Scientist: The target is cytosolic iron-sulfur assembly component 2B: MAAGTRLENANPLVYQRSKDRPPSAREEDEAETDPIDHREIFDLIRSINDPEHPLSLEELNVVEPVRVHVNDEESTVTVAFTPTIPHCSMATLIGLSIKVKLLRSLPERFKVDVHITPGTHASEQAVNKQLADKERVAAALENSHLLEVVNQCLSGRL

The starting design is a 65-residue minibinder: NEDDTYMAGALAVVELINNPPRSRRGQIRALRRLIAVLRENAHGKYREDFEHMIRILERILARLQ

Structure prediction before any mutation:
């Protein structure tokens, strides 16, 4: 079988990336605490690669700035992501990529909610339940022998 | 339990894809090792999910060879 016949979405729509902008004057004034906002969150997740395509989540329009919400006062971040097709079987992998990136990049106080854009996926509720299982995600990151196998193979990459 | 094993496999796949070894040889080794481990677990409730993850990794591996 050719590699193309194994893709769930062989010809996805590709969206133009927004060009990077220089930091604002406020962002360069680090004499004061600067609240985390949705642009900073989007910058963290926009370049995550799709598991199936050599394209970023921004290029596939899986993540969009308008679906990123931050309440720095309550230390909450919410990201809705949109799989490229309604039956994308990789939705959990995409959601986990976002969640892990944010958990590793943000201060520990932040609660991170990652879910599918409502009405855009056939298994929306099941995927969202997996992504919301904070204890299972944490346990898997800490104690899985599968991760140890991968980590041993990845040693020296840093 | 099967749910914990699936989550661990999914996270391992995510980690490998987003933080690969710096060398091509390291990437190939990690991919082959993870594929083998996923195959050992491709049964039960999540069999099709594991098989799909394996196909993703096999596609990446093919591009490196």
């Amino acid at each position: 079988m050719a590699a193309g016949t194994r893709l769930e979405n062989a010809n996805p729509l590709v969206y133009q990336r927004s060009k990077d902008r220089p930091p604002s004057a406020r962002e360069e004034d680090e004499a004061e605490t600067d609240p985390i906002d949705h642009r900073e969150i989007f910058d963290l997740i926009r370049s995550i690669n799709d598991p199936e395509h050599p394209l970023s989540l921004e290029e596939l329009n899986v993540v969009e700035p308008v679906r990123v919400h931050v309440n720095d006062e309550e230390s909450t971040v919410t990201v809705a992501f949109t799989p490229t097709i309604p039956h994308c079987s990789m939705a959990t992998l995409i959601g986990l990529s976002i969640k892990v990136k944010l958990l590793r990049s943000l201060p520990e106080r932040f609660k991170v909610d990652v879910h599918i854009t409502p009405g855009t996926h056939a298994s929306e509720q099941a995927v969202n339940k997996q992504l919301a299982d904070k204890e299972r995600v944490a346990a898997a990151l800490e104690n899985s022998h599968l991760l140890e196998v991968v980590n041993q193979c990845l040693s020296g990459r840093l | 339990n099967e749910d914990d094993t699936y989550m661990a496999g999914a996270l391992a796949v995510v980690e490998l894809i987003n933080n690969p070894p710096r060398s091509r040889r390291g990437q190939i080794r990690a991919l082959r090792r993870l594929i083998a481990v996923l195959r050992e677990n491709a049964h039960g409730k999540y069999r099709e999910d594991f098989e799909h993850m394996i196909r993703i990794l096999e596609r990446i591996l093919a591009r490196l060879q």

Where do they meet?

Colleague: The binder's first helix lies across a largely hydrophobic target surface that includes Leu93, Leu96 and Leu141, with charged Arg104 and Arg136 nearby. Its second helix meets target Val149 and Cys153, and its third meets target Pro51 and Met90. All structures and binding effects here are computed estimates rather than measurements.

Scientist: In the binder, Ala36 on helix 2 has no steady partner, while His52 on helix 3 hydrogen-bonds to target Ser89 and touches Met90. Is binding lower or higher after p.Ala36Glu and p.His52Asn?

Colleague: Higher, by prediction, so this candidate becomes the working design. Asn52 rests against target Ser89, and Glu36 has no lasting contact. Binder Tyr6 and Arg63 gain contacts, so the benefit may be indirect.

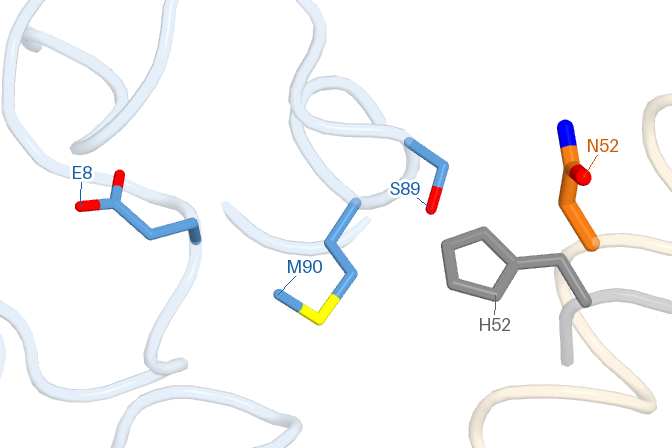
The change p.His52Asn, old side chain gray and new orange, with target Ser89 and Met90 in blue. These views use one predicted model apiece and draw its polar contacts as dashes; the discussion ignores those that don't recur across predictions.

Scientist: On helix 1, Asp4 forms a salt bridge with target Arg136, and Leu11 nestles against target Leu96, Ala140 and Leu141. Do p.Asp4Glu and p.Leu11Met strengthen or weaken the complex?

Colleague: They are predicted to weaken it and are dropped. Glu4 only grazes target Arg136, and Met11 moves to target Val100 and Leu147. Both keep their general chemistry, suggesting that length and shape matter.

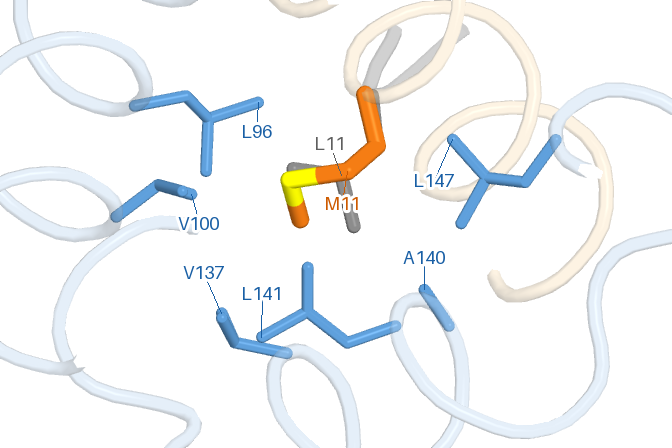
The change p.Leu11Met among target Leu96, Val100, Leu141 and Leu147.

Scientist: Binder Asp3 also pairs with target Arg136, while Ala30 on helix 2 brushes target Cys153. Would p.Asp3Glu with p.Ala30Arg hurt the binder's grip?

Colleague: Yes, modelled binding weakens, so neither stays. Glu3 keeps the salt bridge and Arg30 skims target Leu154, which leaves the loss unexplained.

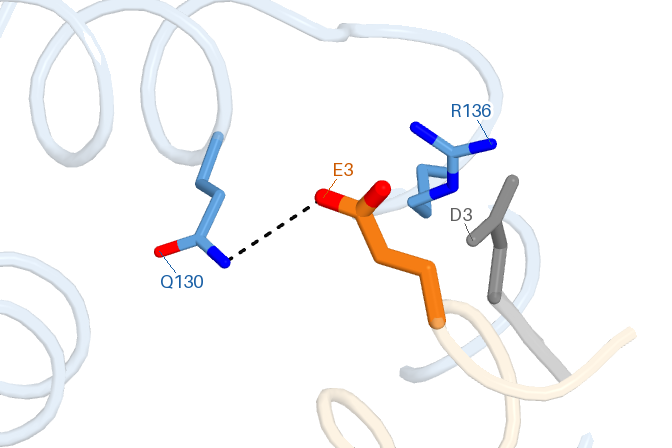
The change p.Asp3Glu beside target Gln130 and Arg136.

Scientist: On helix 1, Met7 sits among target Leu96, Arg136, Val137 and Ala140, while Leu16 has no regular partner. Is binding lower or higher after p.Met7Gly and p.Leu16Met?

Colleague: Far lower in the prediction, and both are discarded. Gly7 hardly reaches target Ala140, Met16 grazes target Leu154, and the binder shifts, losing its Asp4 salt bridge. Glycine probably leaves a cavity and loosens the helix.

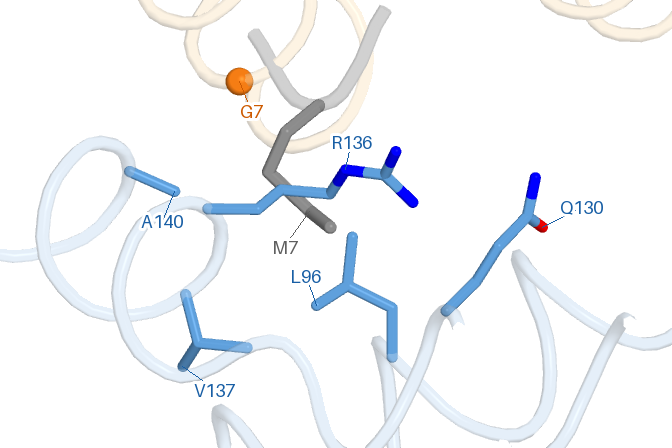
The change p.Met7Gly facing target Leu96, Val137 and Ala140.

Scientist: Binder Tyr6 lies against target Thr92 and Gln130, and binder Tyr46, in a loop, brushes that same glutamine. Do p.Tyr6Phe and p.Tyr46Met, with p.Leu16Gln at the unengaged position, strengthen or weaken the complex?

Colleague: They weaken the modelled complex, so the working design stands. Phe6 keeps target Thr92 but loses Gln130, while contacts at the other two positions hold. The tyrosine hydroxyl may help, though this candidate doesn't isolate it.

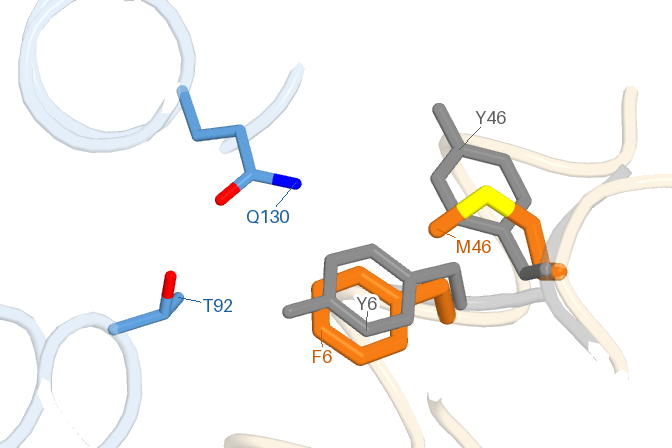
The changes p.Tyr6Phe and p.Tyr46Met near target Thr92 and Gln130.

Scientist: Asn18 on helix 1 hydrogen-bonds to target Ser97, and Gly26 on helix 2 lacks a steady contact. Would p.Asn18Gln with p.Gly26Ile hurt the grip?

Colleague: No, it is expected to improve, and both join the working design. Gln18 hydrogen-bonds to the backbone of target Asn49 while still touching Ser97, and Ile26 skims target Cys153. Glutamine's extra reach may help, as may replacing a flexible glycine within a helix.

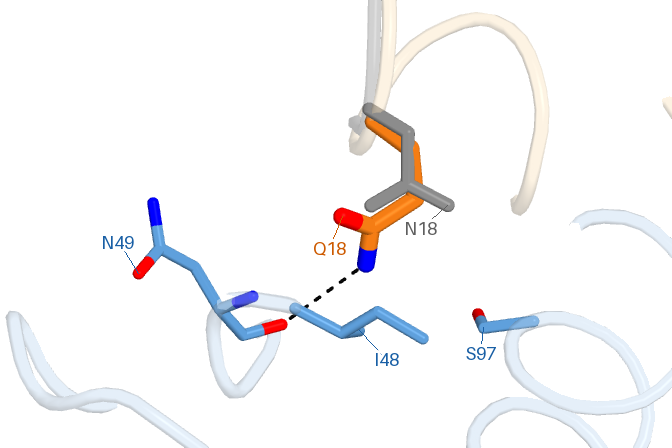
The change p.Asn18Gln with target Ile48, Asn49 and Ser97.

Scientist: Binder Leu11 occupies its hydrophobic patch, Ile17 meets target Pro51, and binder Tyr46 grazes target Gln130. Is binding lower or higher after p.Leu11Ser, p.Ile17Val and p.Tyr46Leu?

Colleague: Predicted binding is far lower, and none is kept. The binder cannot be placed reliably, so its contacts are unknown. Small, polar serine plausibly fails to cover the greasy surface that leucine buried.

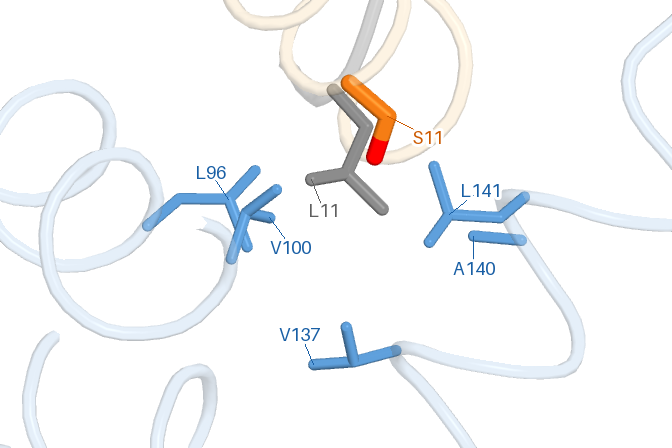
The change p.Leu11Ser with target Leu96, Ala140 and Leu141.

Scientist: Do p.Asp4Val, p.Tyr46Phe and p.Arg63Lys strengthen or weaken the complex? They alter the bridge to target Arg136 and light contacts with target Gln130 and Glu52, respectively.

Colleague: They weaken it greatly in the model and are set aside. Val4 touches target Arg136, Phe46 remains peripheral, and Lys63 has no stable partner. Binder Asp3 takes up a bridge to that arginine, but perhaps cannot replace the missing charge.

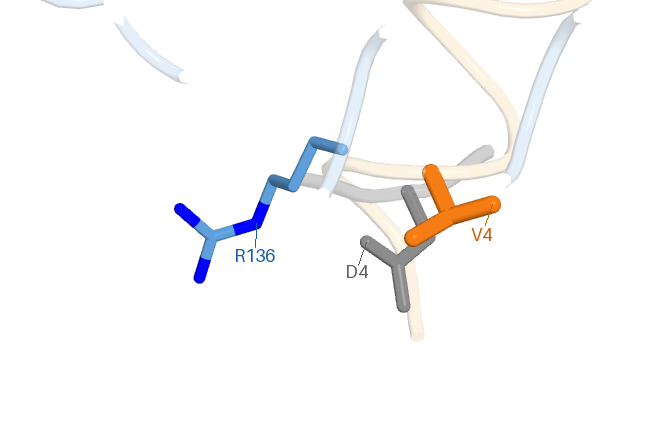
The change p.Asp4Val next to target Arg136.

Scientist: Binder Ile17 touches target Pro51. On helix 2, Arg29 meets target Leu158, and Arg33 lies along target Val149 and Cys153. Would p.Ile17Val, p.Arg29Leu and p.Arg33Tyr hurt the grip?

Colleague: Yes, severely by prediction, so all are dropped. Val17 loses the proline, Leu29 skims target Cys153, and Tyr33 meets target Val149 and Leu158. Binder Gln18 also loses its bond to target Asn49. Letting go of that target loop may outweigh new contacts elsewhere.

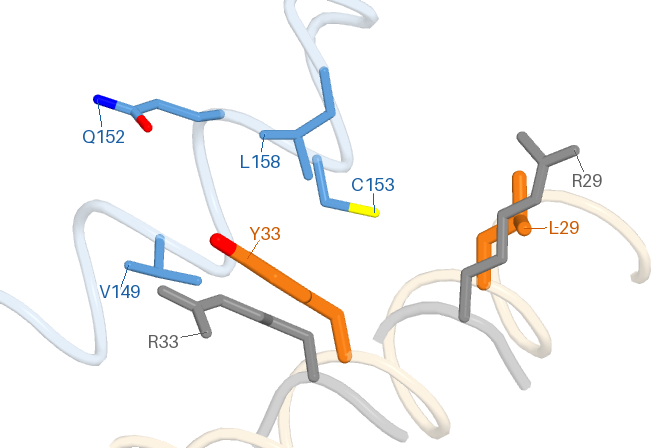
The changes p.Arg33Tyr and p.Arg29Leu beside target Val149, Cys153 and Leu158.

Scientist: Binder Asp4 still bridges to target Arg136, and Arg63 on helix 3 brushes target Glu52. Is binding lower or higher after p.Asp4Ile and p.Arg63Lys?

Colleague: Much lower, as computed, and neither stays. Ile4 meets target Ala139, Lys63 is unengaged, and binder Asp3 again bridges to the arginine. The lost acid is a likely cause, although both hydrophobic replacements came with Lys63.

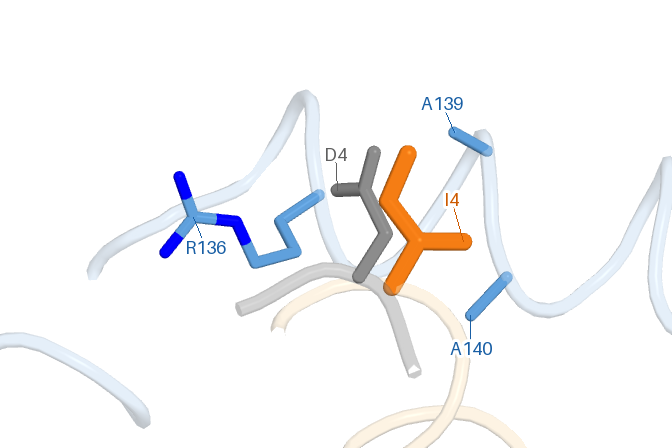
The change p.Asp4Ile near target Arg136, Ala139 and Ala140.

Scientist: Binder Asp3 leans on target Arg136, and binder Ile26 grazes target Cys153. Do p.Asp3Ser and p.Ile26Val strengthen or weaken the complex?

Colleague: They weaken the predicted complex sharply and are discarded. Ser3 still touches the arginine, and Val26 brushes target Cys153 and Gly156. Less negative charge may matter, but the contacts don't explain so large a loss.

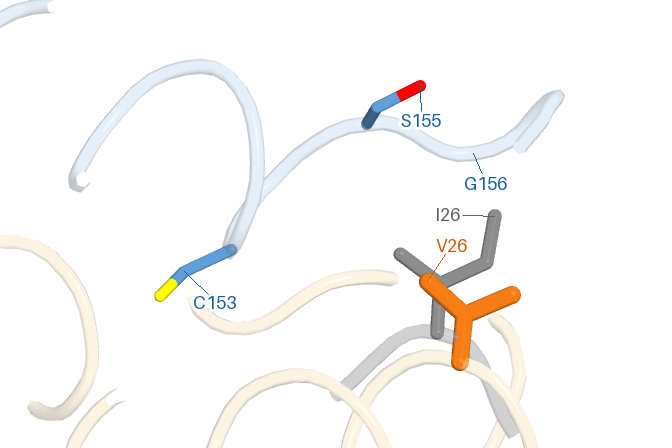
The change p.Ile26Val near target Cys153 and Gly156.

Scientist: Would p.Leu11Pro, p.Ile26Leu and p.Tyr46Lys hurt the grip? The old leucine contacts target Leu96, Ala140 and Leu141, while the other two positions skim target Cys153 and Gln130.

Colleague: Yes, expected binding falls steeply, and the working design stands. No trustworthy arrangement of the complex emerges. Proline lacks the backbone hydrogen needed for helical bonding, so it may distort helix 1.

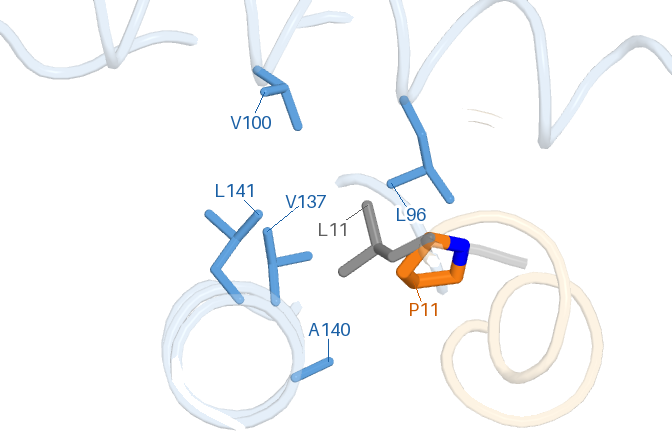
The change p.Leu11Pro laid onto the earlier design's pose, with target Leu96, Ala140 and Leu141.

Scientist: On helix 1, Asp4 and Glu15 pair with target Arg136 and Arg104, respectively. Is binding lower or higher after p.Asp4Gln and p.Glu15Asp?

Colleague: Far lower in the model, so neither is kept. Asp15 retains its bridge and touches target Leu146, but Gln4 scarcely reaches its arginine, and binder Gln18 loses its bond to target Asn49. This again suggests a preference for aspartate at position 4, without isolating it.

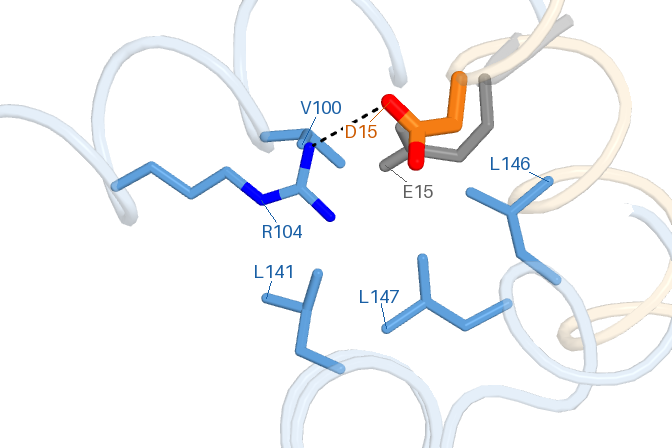
The change p.Glu15Asp with target Arg104 and Leu146.

Scientist: Binder Arg33 touches target Val149 and Cys153, and Ile56 on helix 3 meets target Pro51 and Met90. Do p.Arg33Glu and p.Ile56Met strengthen or weaken the complex?

Colleague: Neither; predicted binding is about the same, so the working design is unchanged. Glu33 keeps only the cysteine, while Met56 keeps both partners. The changes may each be tolerated, or may offset one another.

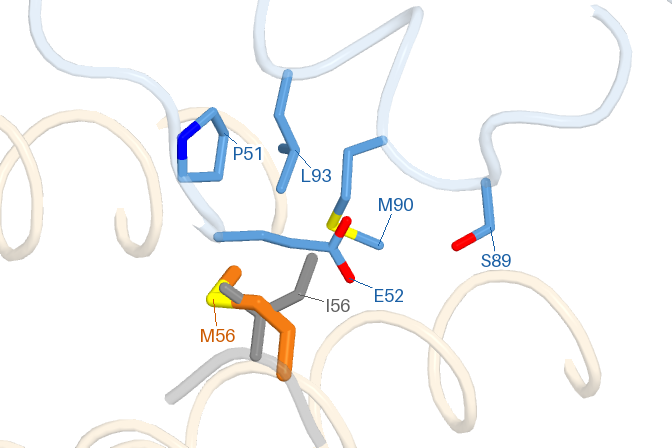
The change p.Ile56Met beside target Pro51 and Met90.

Scientist: Along helix 3, Ile56 has those same partners, Ile60 grazes target Pro51, and binder Ala62 makes no lasting contact. Would p.Ile56Met, p.Ile60Arg and p.Ala62Glu hurt the grip?

Colleague: No, the computed grip improves, and all three enter the working design. Met56 adds target Glu52, Arg60 hydrogen-bonds to the backbone of target Pro51, and Glu62 stays free. Binder Leu16 also gains target Val150. Arginine's long reach to a backbone carbonyl plausibly helps, though the gain belongs to the combination.

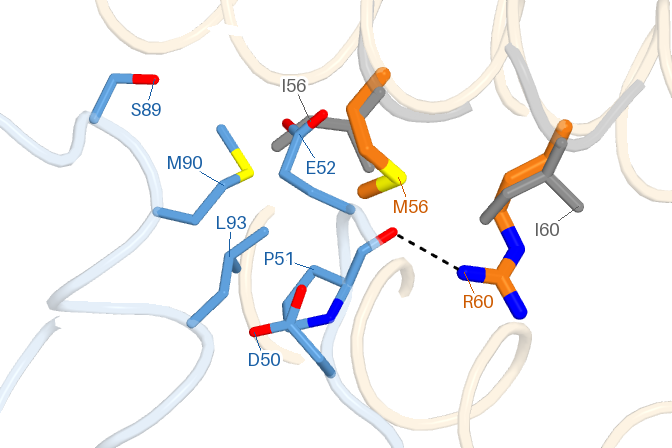
The changes p.Ile56Met and p.Ile60Arg with target Pro51, Glu52 and Met90.

Scientist: On helix 2, Arg29 now skims target Gly156 and Leu158, and binder Leu34 rests on target Val150. Is binding lower or higher after p.Arg29Phe and p.Leu34Ile?

Colleague: Much lower by prediction, so both are dropped. Yet Phe29 lies against target Cys153 and Leu158, and Ile34 adds target Leu146. These extra contacts don't explain the loss; isoleucine's branching near the backbone might suit the helix less well.

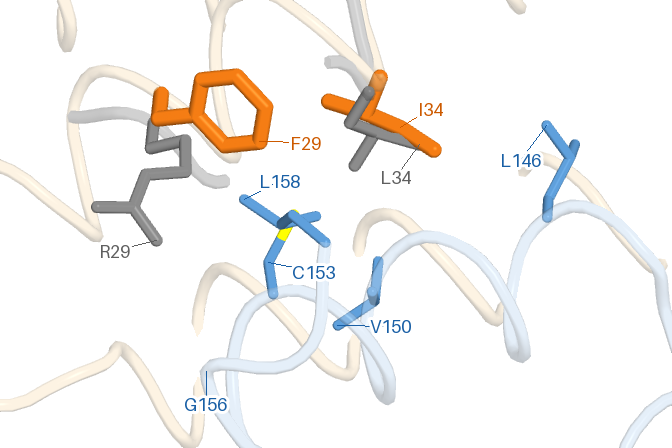
The changes p.Arg29Phe and p.Leu34Ile among target Leu146, Val150, Cys153 and Leu158.

Scientist: Val14 on helix 1 fits against target Leu93 and Ser97, and binder Arg33 against target Val149 and Cys153. Do p.Val14Tyr and p.Arg33Glu strengthen or weaken the complex?

Colleague: They are expected to weaken it greatly, and neither stays. Tyr14 trades target Leu93 for Val100, Glu33 keeps only the cysteine, and binder Gln18 loses target Ser97. Since Glu33 appeared earlier in a neutral pair, crowding by the tyrosine ring seems the likelier cause.

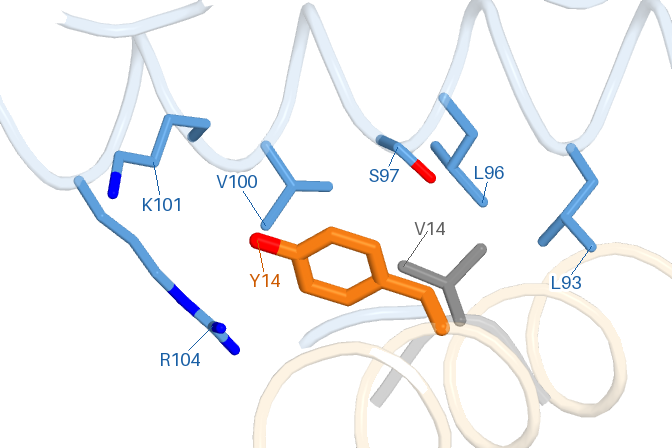
The change p.Val14Tyr facing target Leu93, Ser97 and Val100.

Scientist: Binder Asn52 touches target Ser89, and binder Met56 meets target Pro51, Glu52 and Met90. Would restoring the starting residues, with p.Asn52His and p.Met56Ile, hurt the grip?

Colleague: Yes, modelled binding drops heavily, so the working design stands. His52 hydrogen-bonds to target Glu52 and Ser89 and touches His87 and Met90. Ile56 loses target Met90, and binder Leu16 loses target Val150. Added hydrogen bonds apparently need not mean a better overall fit.

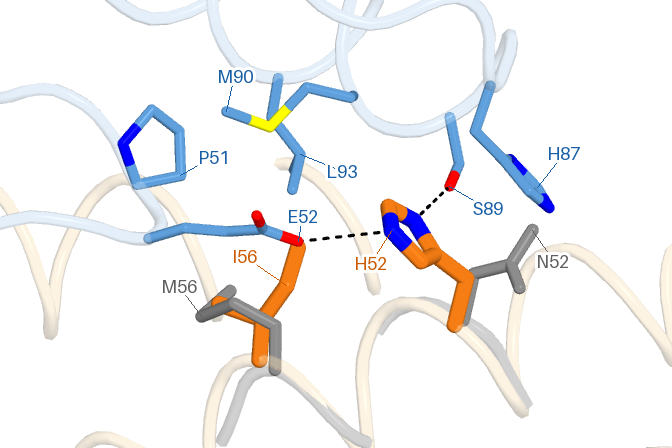
The changes p.Met56Ile and p.Asn52His with target Glu52, His87, Ser89 and Met90.

Scientist: Which design comes out best overall?

Colleague: The one carrying p.Asn18Gln, p.Gly26Ile, p.Ala36Glu, p.His52Asn, p.Ile56Met, p.Ile60Arg and p.Ala62Glu. Its interface is confidently modelled, and it is predicted to bind far better than the start: NEDDTYMAGALAVVELIQNPPRSRRIQIRALRRLIEVLRENAHGKYREDFENMIRMLERRLERLQ

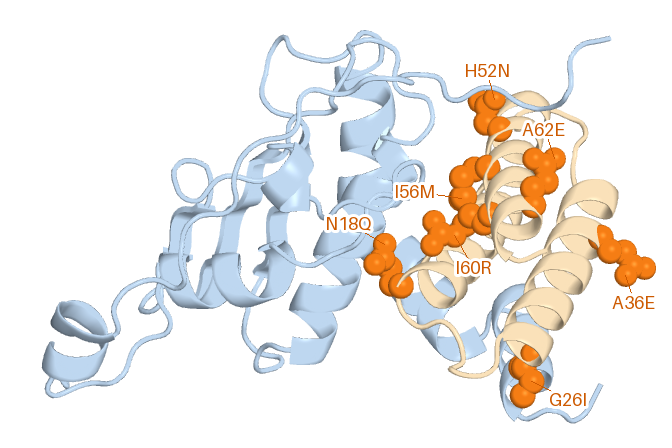
The whole final complex, target pale blue and binder pale orange, with side chains that differ from the start as orange spheres.

Scientist: What does this target want from a binder?

Colleague: The predictions favor a hydrophobic face on helix 1, with Met7, Leu11 and a compact Val14 covering the target around Leu93, Leu96 and Ala140. Binder Tyr6 and Ile17 extend that face. Acids flank it, with binder Asp3 and Asp4 at target Arg136 and binder Glu15 at target Arg104.

They also favor long hydrogen-bond donors, binder Gln18 and Arg60, that reach the target backbone at Asn49 and Pro51. On helix 3, polar Asn52 and flexible Met56 suit the neighboring target loops, while helix 2 lays Arg33, Leu34 and Val37 against the target helix bearing Val150.

They disfavor glycine at binder position 7, serine or proline at 11, a bulky ring at 14, replacing Asp4, and hydrophobic replacements for Arg29. Because every candidate combines changes, each of these preferences remains an inference.